The target is an HMA domain-containing protein: MLSFLKKSKSANNEIIKLKISGMHCNSCSLNIENELEDLPGVVEANVHYAKSEATINFDPEKVKPAKIKSVIEKLGYQV

The starting design is a 93-residue minibinder: SNPPPDLTPLQAVELLYRNIRLGIRKGKPEYYARKPERVLENAPEEIRRQYQEVLDAAKSGKVPMREVARLFVAKASANPEERAVVEELERRQ

Predicted complex (target, then binder):
Amino acid sequence: MLSFLKKSKSANNEIIKLKISGMHCNSCSLNIENELEDLPGVVEANVHYAKSEATINFDPEKVKPAKIKSVIEKLGYQV
Amino acid sequence: SNPPPDLTPLQAVELLYRNIRLGIRKGKPEYYARKPERVLENAPEEIRRQYQEVLDAAKSGKVPMREVARLFVAKASANPEERAVVEELERRQ
């Protein structure tokens, strides 16, 4: 009974897109992606170096957009 | 001539391992096979050659990601500094 209820929980993911300034190399996008995906609640992060854009898929019950932005800013970028 | 790599050898090893472990933890091996490829594209040629077999295994879709991780660790263990990076990441996670 209880294990069934736990198994019925589904992900309620949201997607945000952010503009990122200050990326000066292709590896910058890899670093940002990894740092974001290490956050509990971030399902997936795709950072497009040429577009200066990040698309982040996250669980709003575990992480808020403000925290996501804060992580990017602490790495030395602007959102 | 090739442009210089963006990543040092140890930075590349760190990012490779983190992406393989994310694939295991999140259960999305096909998605996370693409990220190791981007790491190797920005890594020194020696590192690219050393870990190409790991990337090929991940991209094949025929090798369980736990086995991809074991192959990675085996490759990294041939170099004490690379092994140390892996061990530190496991301790912090």

The site is a target helix running from Asn26 to Asp38, together with the neighboring strand from Val43 to Val47. It is acidic, with Glu33, Glu35, Glu37, Asp38 and Glu44 close together, and offers a small hydrophobic foothold at Leu30. The binder meets it mainly with its first two helices and an N-terminal loop. All structures and outcomes here come from computation, not experiment. Each mutant is compared with the baseline, the best design up to that point.

The first mutant is p.Leu15His + p.Arg18His + p.Leu22Tyr, all in binder helix 1. Leu15 grazes target Leu30, Asn31 and Asn34, Arg18 forms salt bridges with Glu35 and Asp38, and Leu22 rests against Glu37. The predicted result is impaired binding. The mutant has no reliable pose, and the loss cannot be assigned to any one mutation.

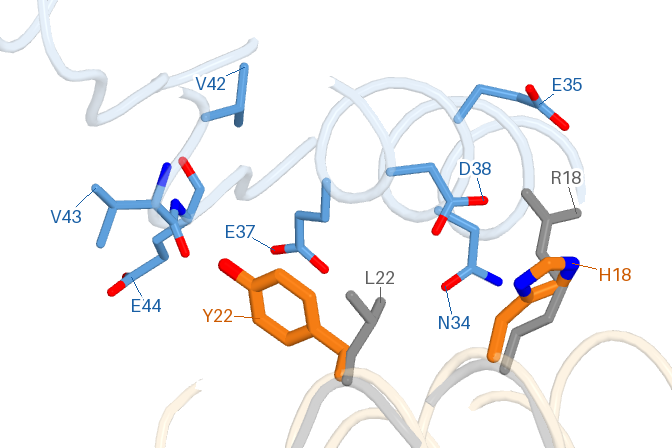
p.Leu22Tyr and p.Arg18His overlaid on the baseline pose near target Glu35, Glu37 and Asp38, with old side chains gray, new ones orange and target residues blue. Each close-up shows one of several predicted models, with close polar atoms joined by dashes; the discussion ignores those that don't recur across predictions.

Next is p.Lys35Arg in helix 2, where the binder's lysine pairs with target Glu33 and Glu37 and hydrogen-bonds to the Ala45 backbone. This mutant is predicted to bind as strongly as the baseline, which stays. Arginine keeps all those interactions and also leans on Glu33, so either long, positive side chain seems to serve.

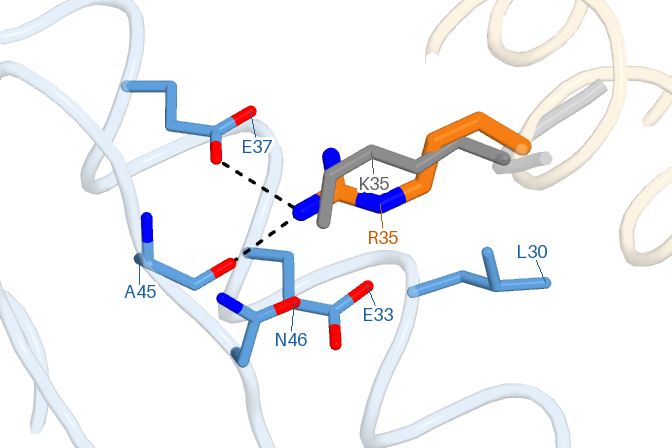
p.Lys35Arg with target Glu33, Glu37 and Ala45.

p.Lys35Val replaces that same lysine between the two target glutamates. The variant is expected to bind far less tightly, and no convincing complex emerges. Short and uncharged, valine probably can neither reach the acids nor offset their charge.

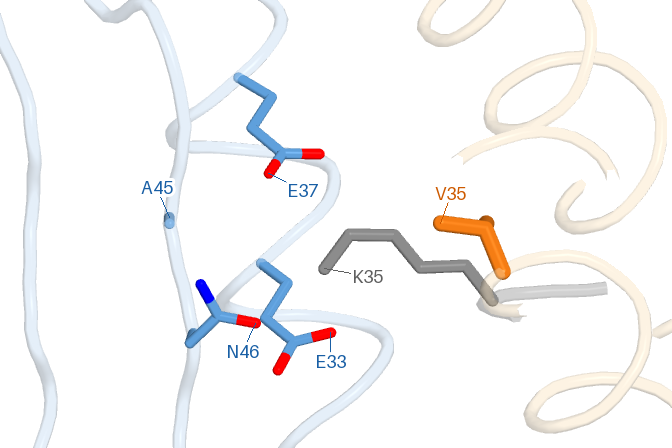
p.Lys35Val overlaid on the baseline pose beside target Glu33, Glu37 and Ala45.

In p.Asn19His + p.Leu22His + p.Lys35Asn, the lysine changes along with Asn19, which hydrogen-bonds to target Asn34, and Leu22, which lies against Glu37. The prediction classes this mutant as affinity-reducing, with an uncertain pose. Losing the charge at binder position 35 is a plausible cause, though the histidines may contribute.

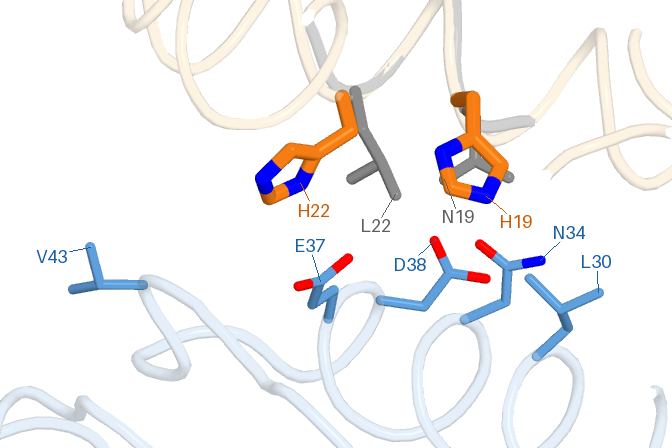
p.Leu22His and p.Asn19His overlaid on the baseline pose near target Asn34, Glu37 and Asp38.

p.Leu71Glu alters a helix 4 residue with no steady target contact. Computed affinity improves, and this becomes the baseline. Glu71 stays clear of the target too. Elsewhere, binder Leu22 now meets Asp38 and Tyr32 hydrogen-bonds to Glu37, while the hydrogen bonds from Asn19 to Asn34 and from Lys35 to Ala45 disappear. These shifts do not clearly explain the gain.

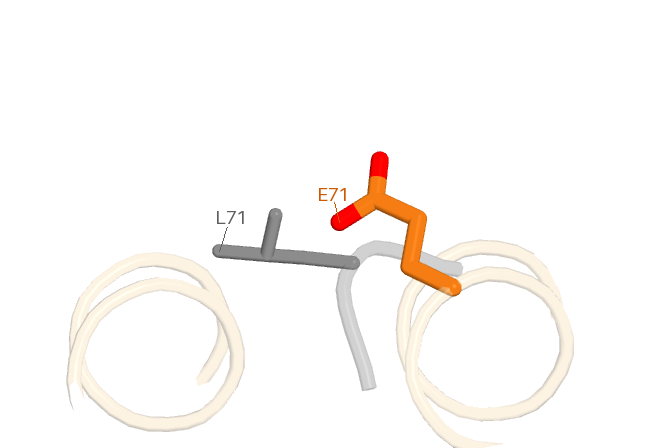
p.Leu71Glu, with no target residue close enough to draw.

The binder is now changed by p.Leu15Thr, at a leucine that only brushes target Asn31 and Asn34. A large impairment is predicted, with no dependable pose. Such light contacts hardly account for it; the leucine may help hold the binder's helices in shape.

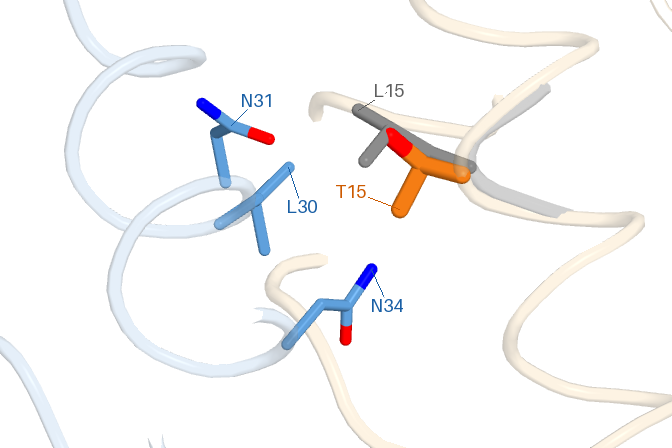
p.Leu15Thr overlaid on the baseline pose near target Leu30, Asn31 and Asn34.

Then comes p.Asp6Pro + p.Asn19Ile + p.Arg38Met. Binder Asp6 sits against target Cys25 and hydrogen-bonds to the backbone of Asn26 and Ser27. Asn19 skims Asn34, while Arg38 lies on Leu30 and pairs with Glu33. The mutant is predicted to bind much more weakly, and its placement is unresolved. All three replacements remove polar groups, so the cause could lie with any of them.

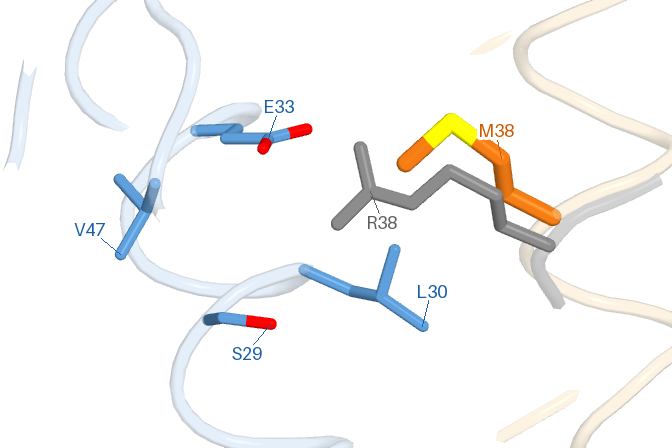
p.Arg38Met overlaid on the baseline pose beside target Ser29, Leu30 and Glu33.

p.Asn42Met changes a helix 2 asparagine that touches and hydrogen-bonds to target Asn26. Modelled binding is far less tight, and no trustworthy pose is found. Methionine cannot replace that hydrogen bond, which may matter in this baseline.

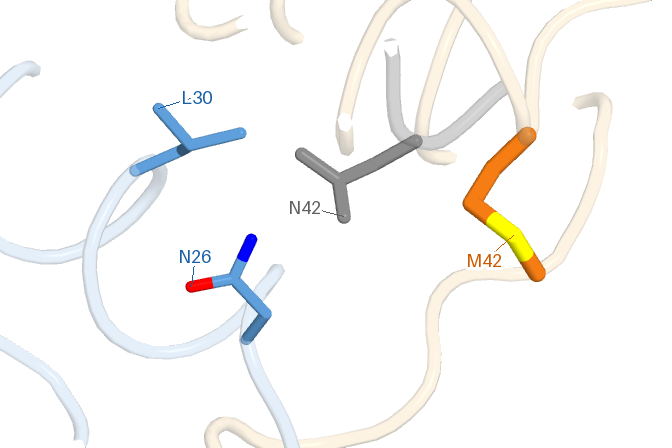
p.Asn42Met overlaid on the baseline pose near target Asn26 and Leu30.

With p.Val39Tyr, a small binder residue at the edge of target Leu30 becomes aromatic. The mutation is computed to be strongly affinity-reducing, and the docking is uncertain. The ring is probably too bulky for the space between the two helices.

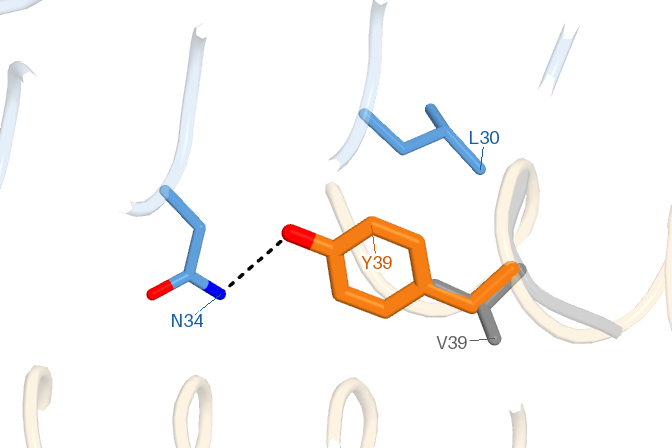
p.Val39Tyr near target Leu30 and Asn34.

p.Asp6Ser + p.Arg25Lys + p.Arg38Lys changes the aspartate at the start of the target helix and two arginines: binder Arg25 pairs with Asp38, and binder Arg38 with Glu33. Predicted affinity is compromised, and no pose is well supported. Both positive charges survive, so the likely cause is the missing aspartate, the loss of arginine's reach and hydrogen bonding, or both.

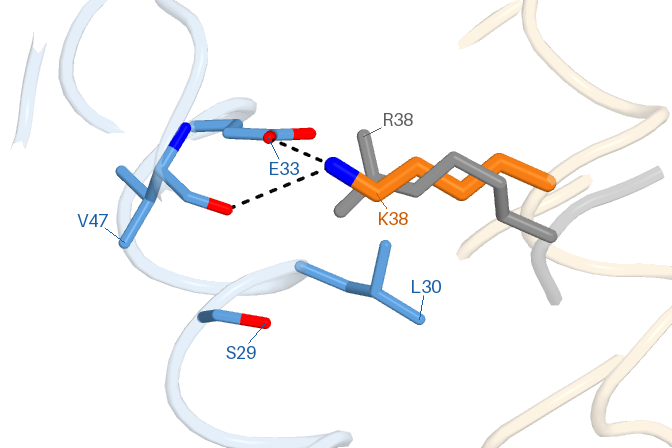
p.Arg38Lys near target Ser29, Leu30 and Glu33.

The next mutant is p.Asp6Ala + p.Arg18Tyr + p.Tyr31Val. Besides Asp6 and its backbone bonds, it replaces Arg18, partner of target Glu35 and Asp38, and Tyr31, which hydrogen-bonds to Glu37 and rests on Glu44. Binding is predicted to be severely impaired, with no settled pose. Separate parts of the interface change at once, so their shares are unknown.

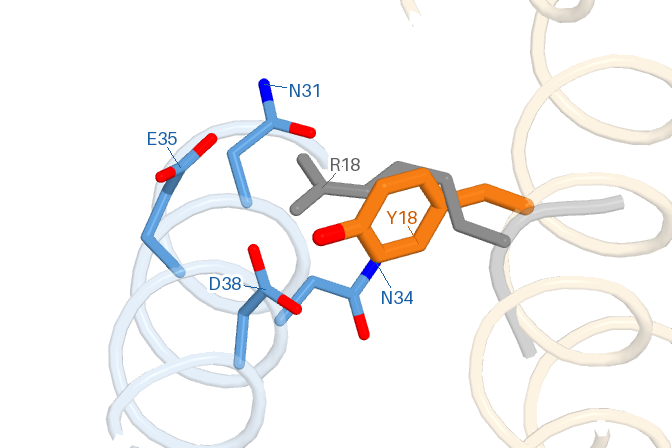
p.Arg18Tyr near target Asn34, Glu35 and Asp38.

p.Asp6Ala alone tests the binder's contact with target Cys25, Asn26 and Ser27. It is expected to bind much more weakly than the baseline, again without a credible pose. Backbone NH groups are exposed at the start of a helix, and aspartate likely caps them in a way alanine cannot. This mutation could account for the previous mutant's loss by itself.

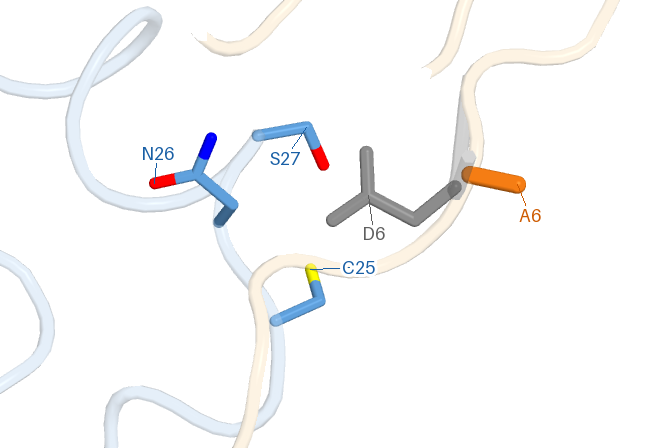
p.Asp6Ala overlaid on the baseline pose beside target Cys25, Asn26 and Ser27.

p.Pro36Ile + p.Tyr51Phe + p.Arg66Asp changes binder helices 2, 3 and 4, at positions with no lasting target contact. The variant is predicted to bind far more tightly and becomes the baseline. The new residues also stay off the target. However, binder Asn19 and Lys35 regain their hydrogen bonds to Asn34 and Ala45, and Lys28 settles against Glu44, while Lys26 stops leaning on Glu37. The benefit is presumably indirect, perhaps a better-shaped binding face, and no single mutation can be credited.

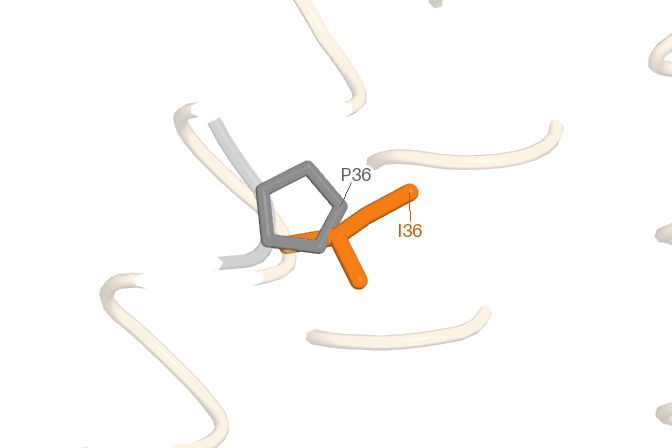
p.Pro36Ile, with no target residue close enough to draw.

p.Arg18Trp replaces the binder arginine that lies on target Asn34 and pairs with Glu35 and Asp38. It is classed as affinity-neutral in the prediction and is not kept. Tryptophan covers all three residues and hydrogen-bonds to Asp38, though the Asn19 and Lys35 hydrogen bonds drop out again. Its broad ring apparently makes up for the salt bridges.

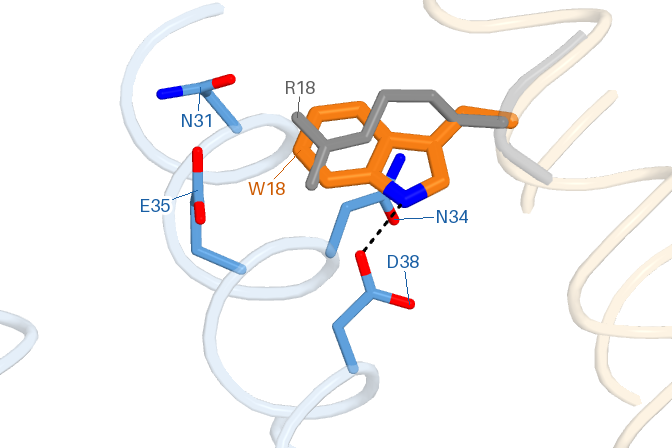
p.Arg18Trp with target Asn34, Glu35 and Asp38.

In p.Leu7Val + p.Arg25His + p.Arg38Val, binder Leu7 starts out against target Ser27 and Arg25 paired with Asp38, while Arg38 engages Ser29, Leu30 and Glu33. Computed affinity falls sharply. Val7 still reaches Ser27, but His25 loses steady contact and Val38 only grazes Leu30. The Asp6 bond to Ser27 and the Lys28 packing on Glu44 also go. The lost arginine salt bridges are the likeliest cause, although neither is tested alone.

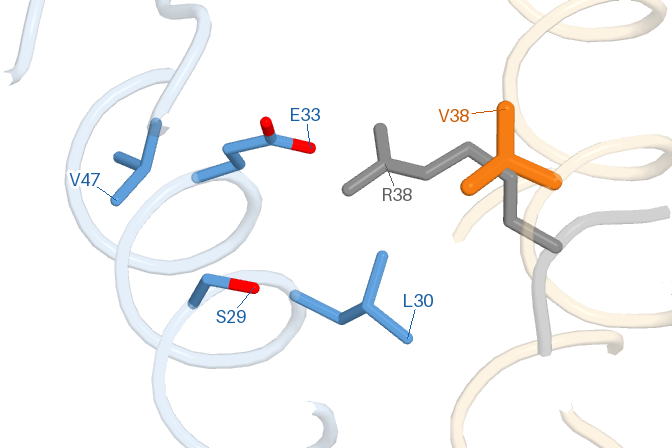
p.Arg38Val near target Ser29, Leu30 and Glu33.

p.Asn42Met returns on the current baseline, where the binder's asparagine only skims target Asn26 and Leu30. No net effect on binding is predicted. Methionine nestles against Asn26, Ser27 and Leu30, and binder Lys26 again meets Glu37. Here there is no Asn42 hydrogen bond to lose, which may be why a previously costly mutation is tolerated.

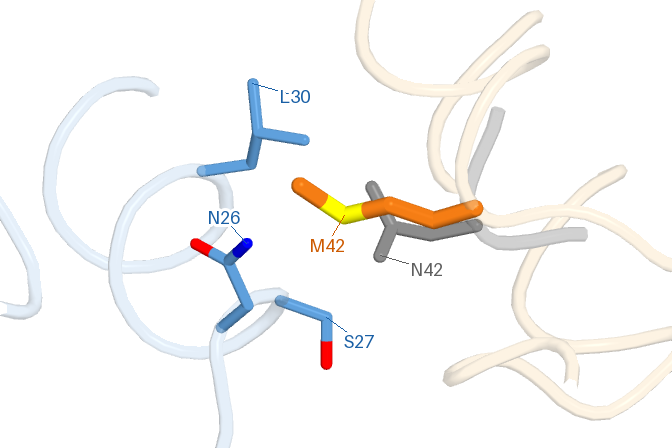
p.Asn42Met with target Asn26, Ser27 and Leu30.

p.Ile24Glu changes a helix 1 residue that makes no consistent contact with the target. The mutant is modelled to bind as strongly as the baseline. Glutamate makes none either, so its charge probably stays away from the target's acids.

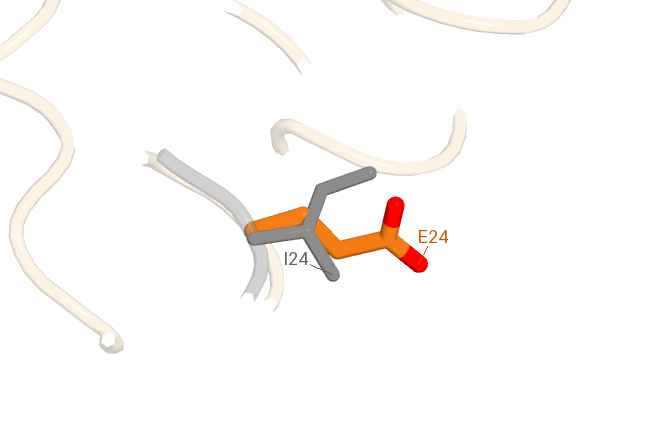
p.Ile24Glu, with no target residue close enough to draw.

p.Ile24Glu + p.Asn42Met + p.Arg49Glu combines those two mutations with one in helix 3. Of the old residues, only Asn42 touches the target, and lightly. Predicted binding is about as tight as the baseline's, so none is carried forward. Met42 fits as before and both glutamates stay off the target. Binder Leu15 gains contact with Leu30, Lys26 with Glu37 and Tyr31 with Asn46, but these additions evidently bring no net benefit.

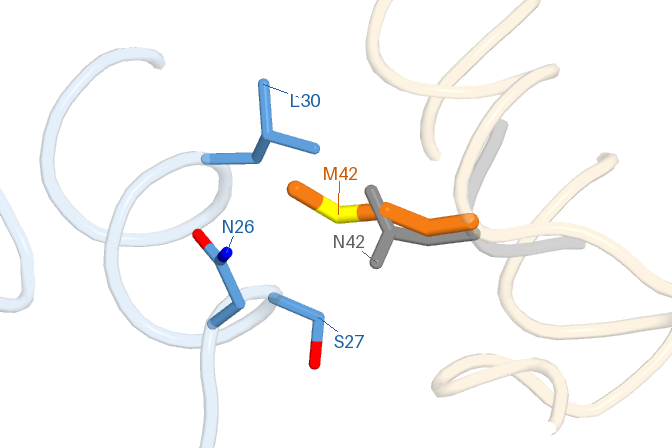
p.Asn42Met in the combined mutant, with target Asn26, Ser27 and Leu30.

p.Tyr32Phe removes the hydroxyl from a binder tyrosine that rests on target Glu37 and hydrogen-bonds to it. Computed affinity is conserved, and the baseline stays. The ring keeps its place, and the hydroxyl may be dispensable because Tyr31 and Lys35 already supply polar partners for Glu37.

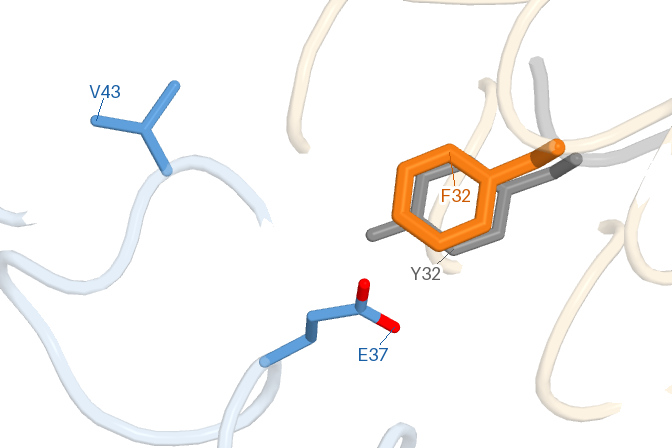
p.Tyr32Phe with target Glu37 and Val43.

The best design carries p.Pro36Ile + p.Tyr51Phe + p.Arg66Asp + p.Leu71Glu. It has a confidently modelled interface and is predicted to bind far better than the start: SNPPPDLTPLQAVELLYRNIRLGIRKGKPEYYARKIERVLENAPEEIRRQFQEVLDAAKSGKVPMDEVAREFVAKASANPEERAVVEELERRQ

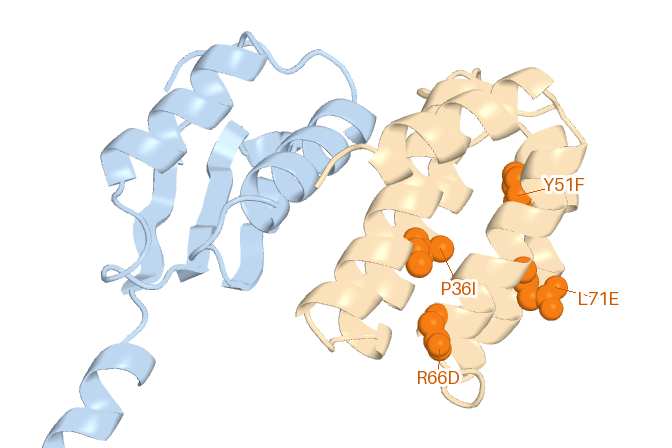
The final complex, with the target pale blue, the binder pale orange and side chains that differ from the start as orange spheres.

For this target, the predictions favor long, positive side chains facing the acids. Binder position 35 takes lysine or arginine between Glu33 and Glu37. Arginine is the safest choice at binder positions 25 and 38, opposite Asp38 and Glu33, though that evidence comes from combined mutants. Binder position 6 favors aspartate at the start of the target helix. Binder Lys26, Lys28 and Tyr31 extend the interface toward the target strand.

There is some freedom at binder position 18, which accepts arginine or tryptophan, and at 32, which accepts tyrosine or phenylalanine. Methionine at 42 depends on the background. The predictions argue against threonine for Leu15, a bulky ring for Val39, and short, uncharged residues at 35. Both predicted gains come from mutations with no steady target contact, so the scaffold behind the binding face deserves attention too.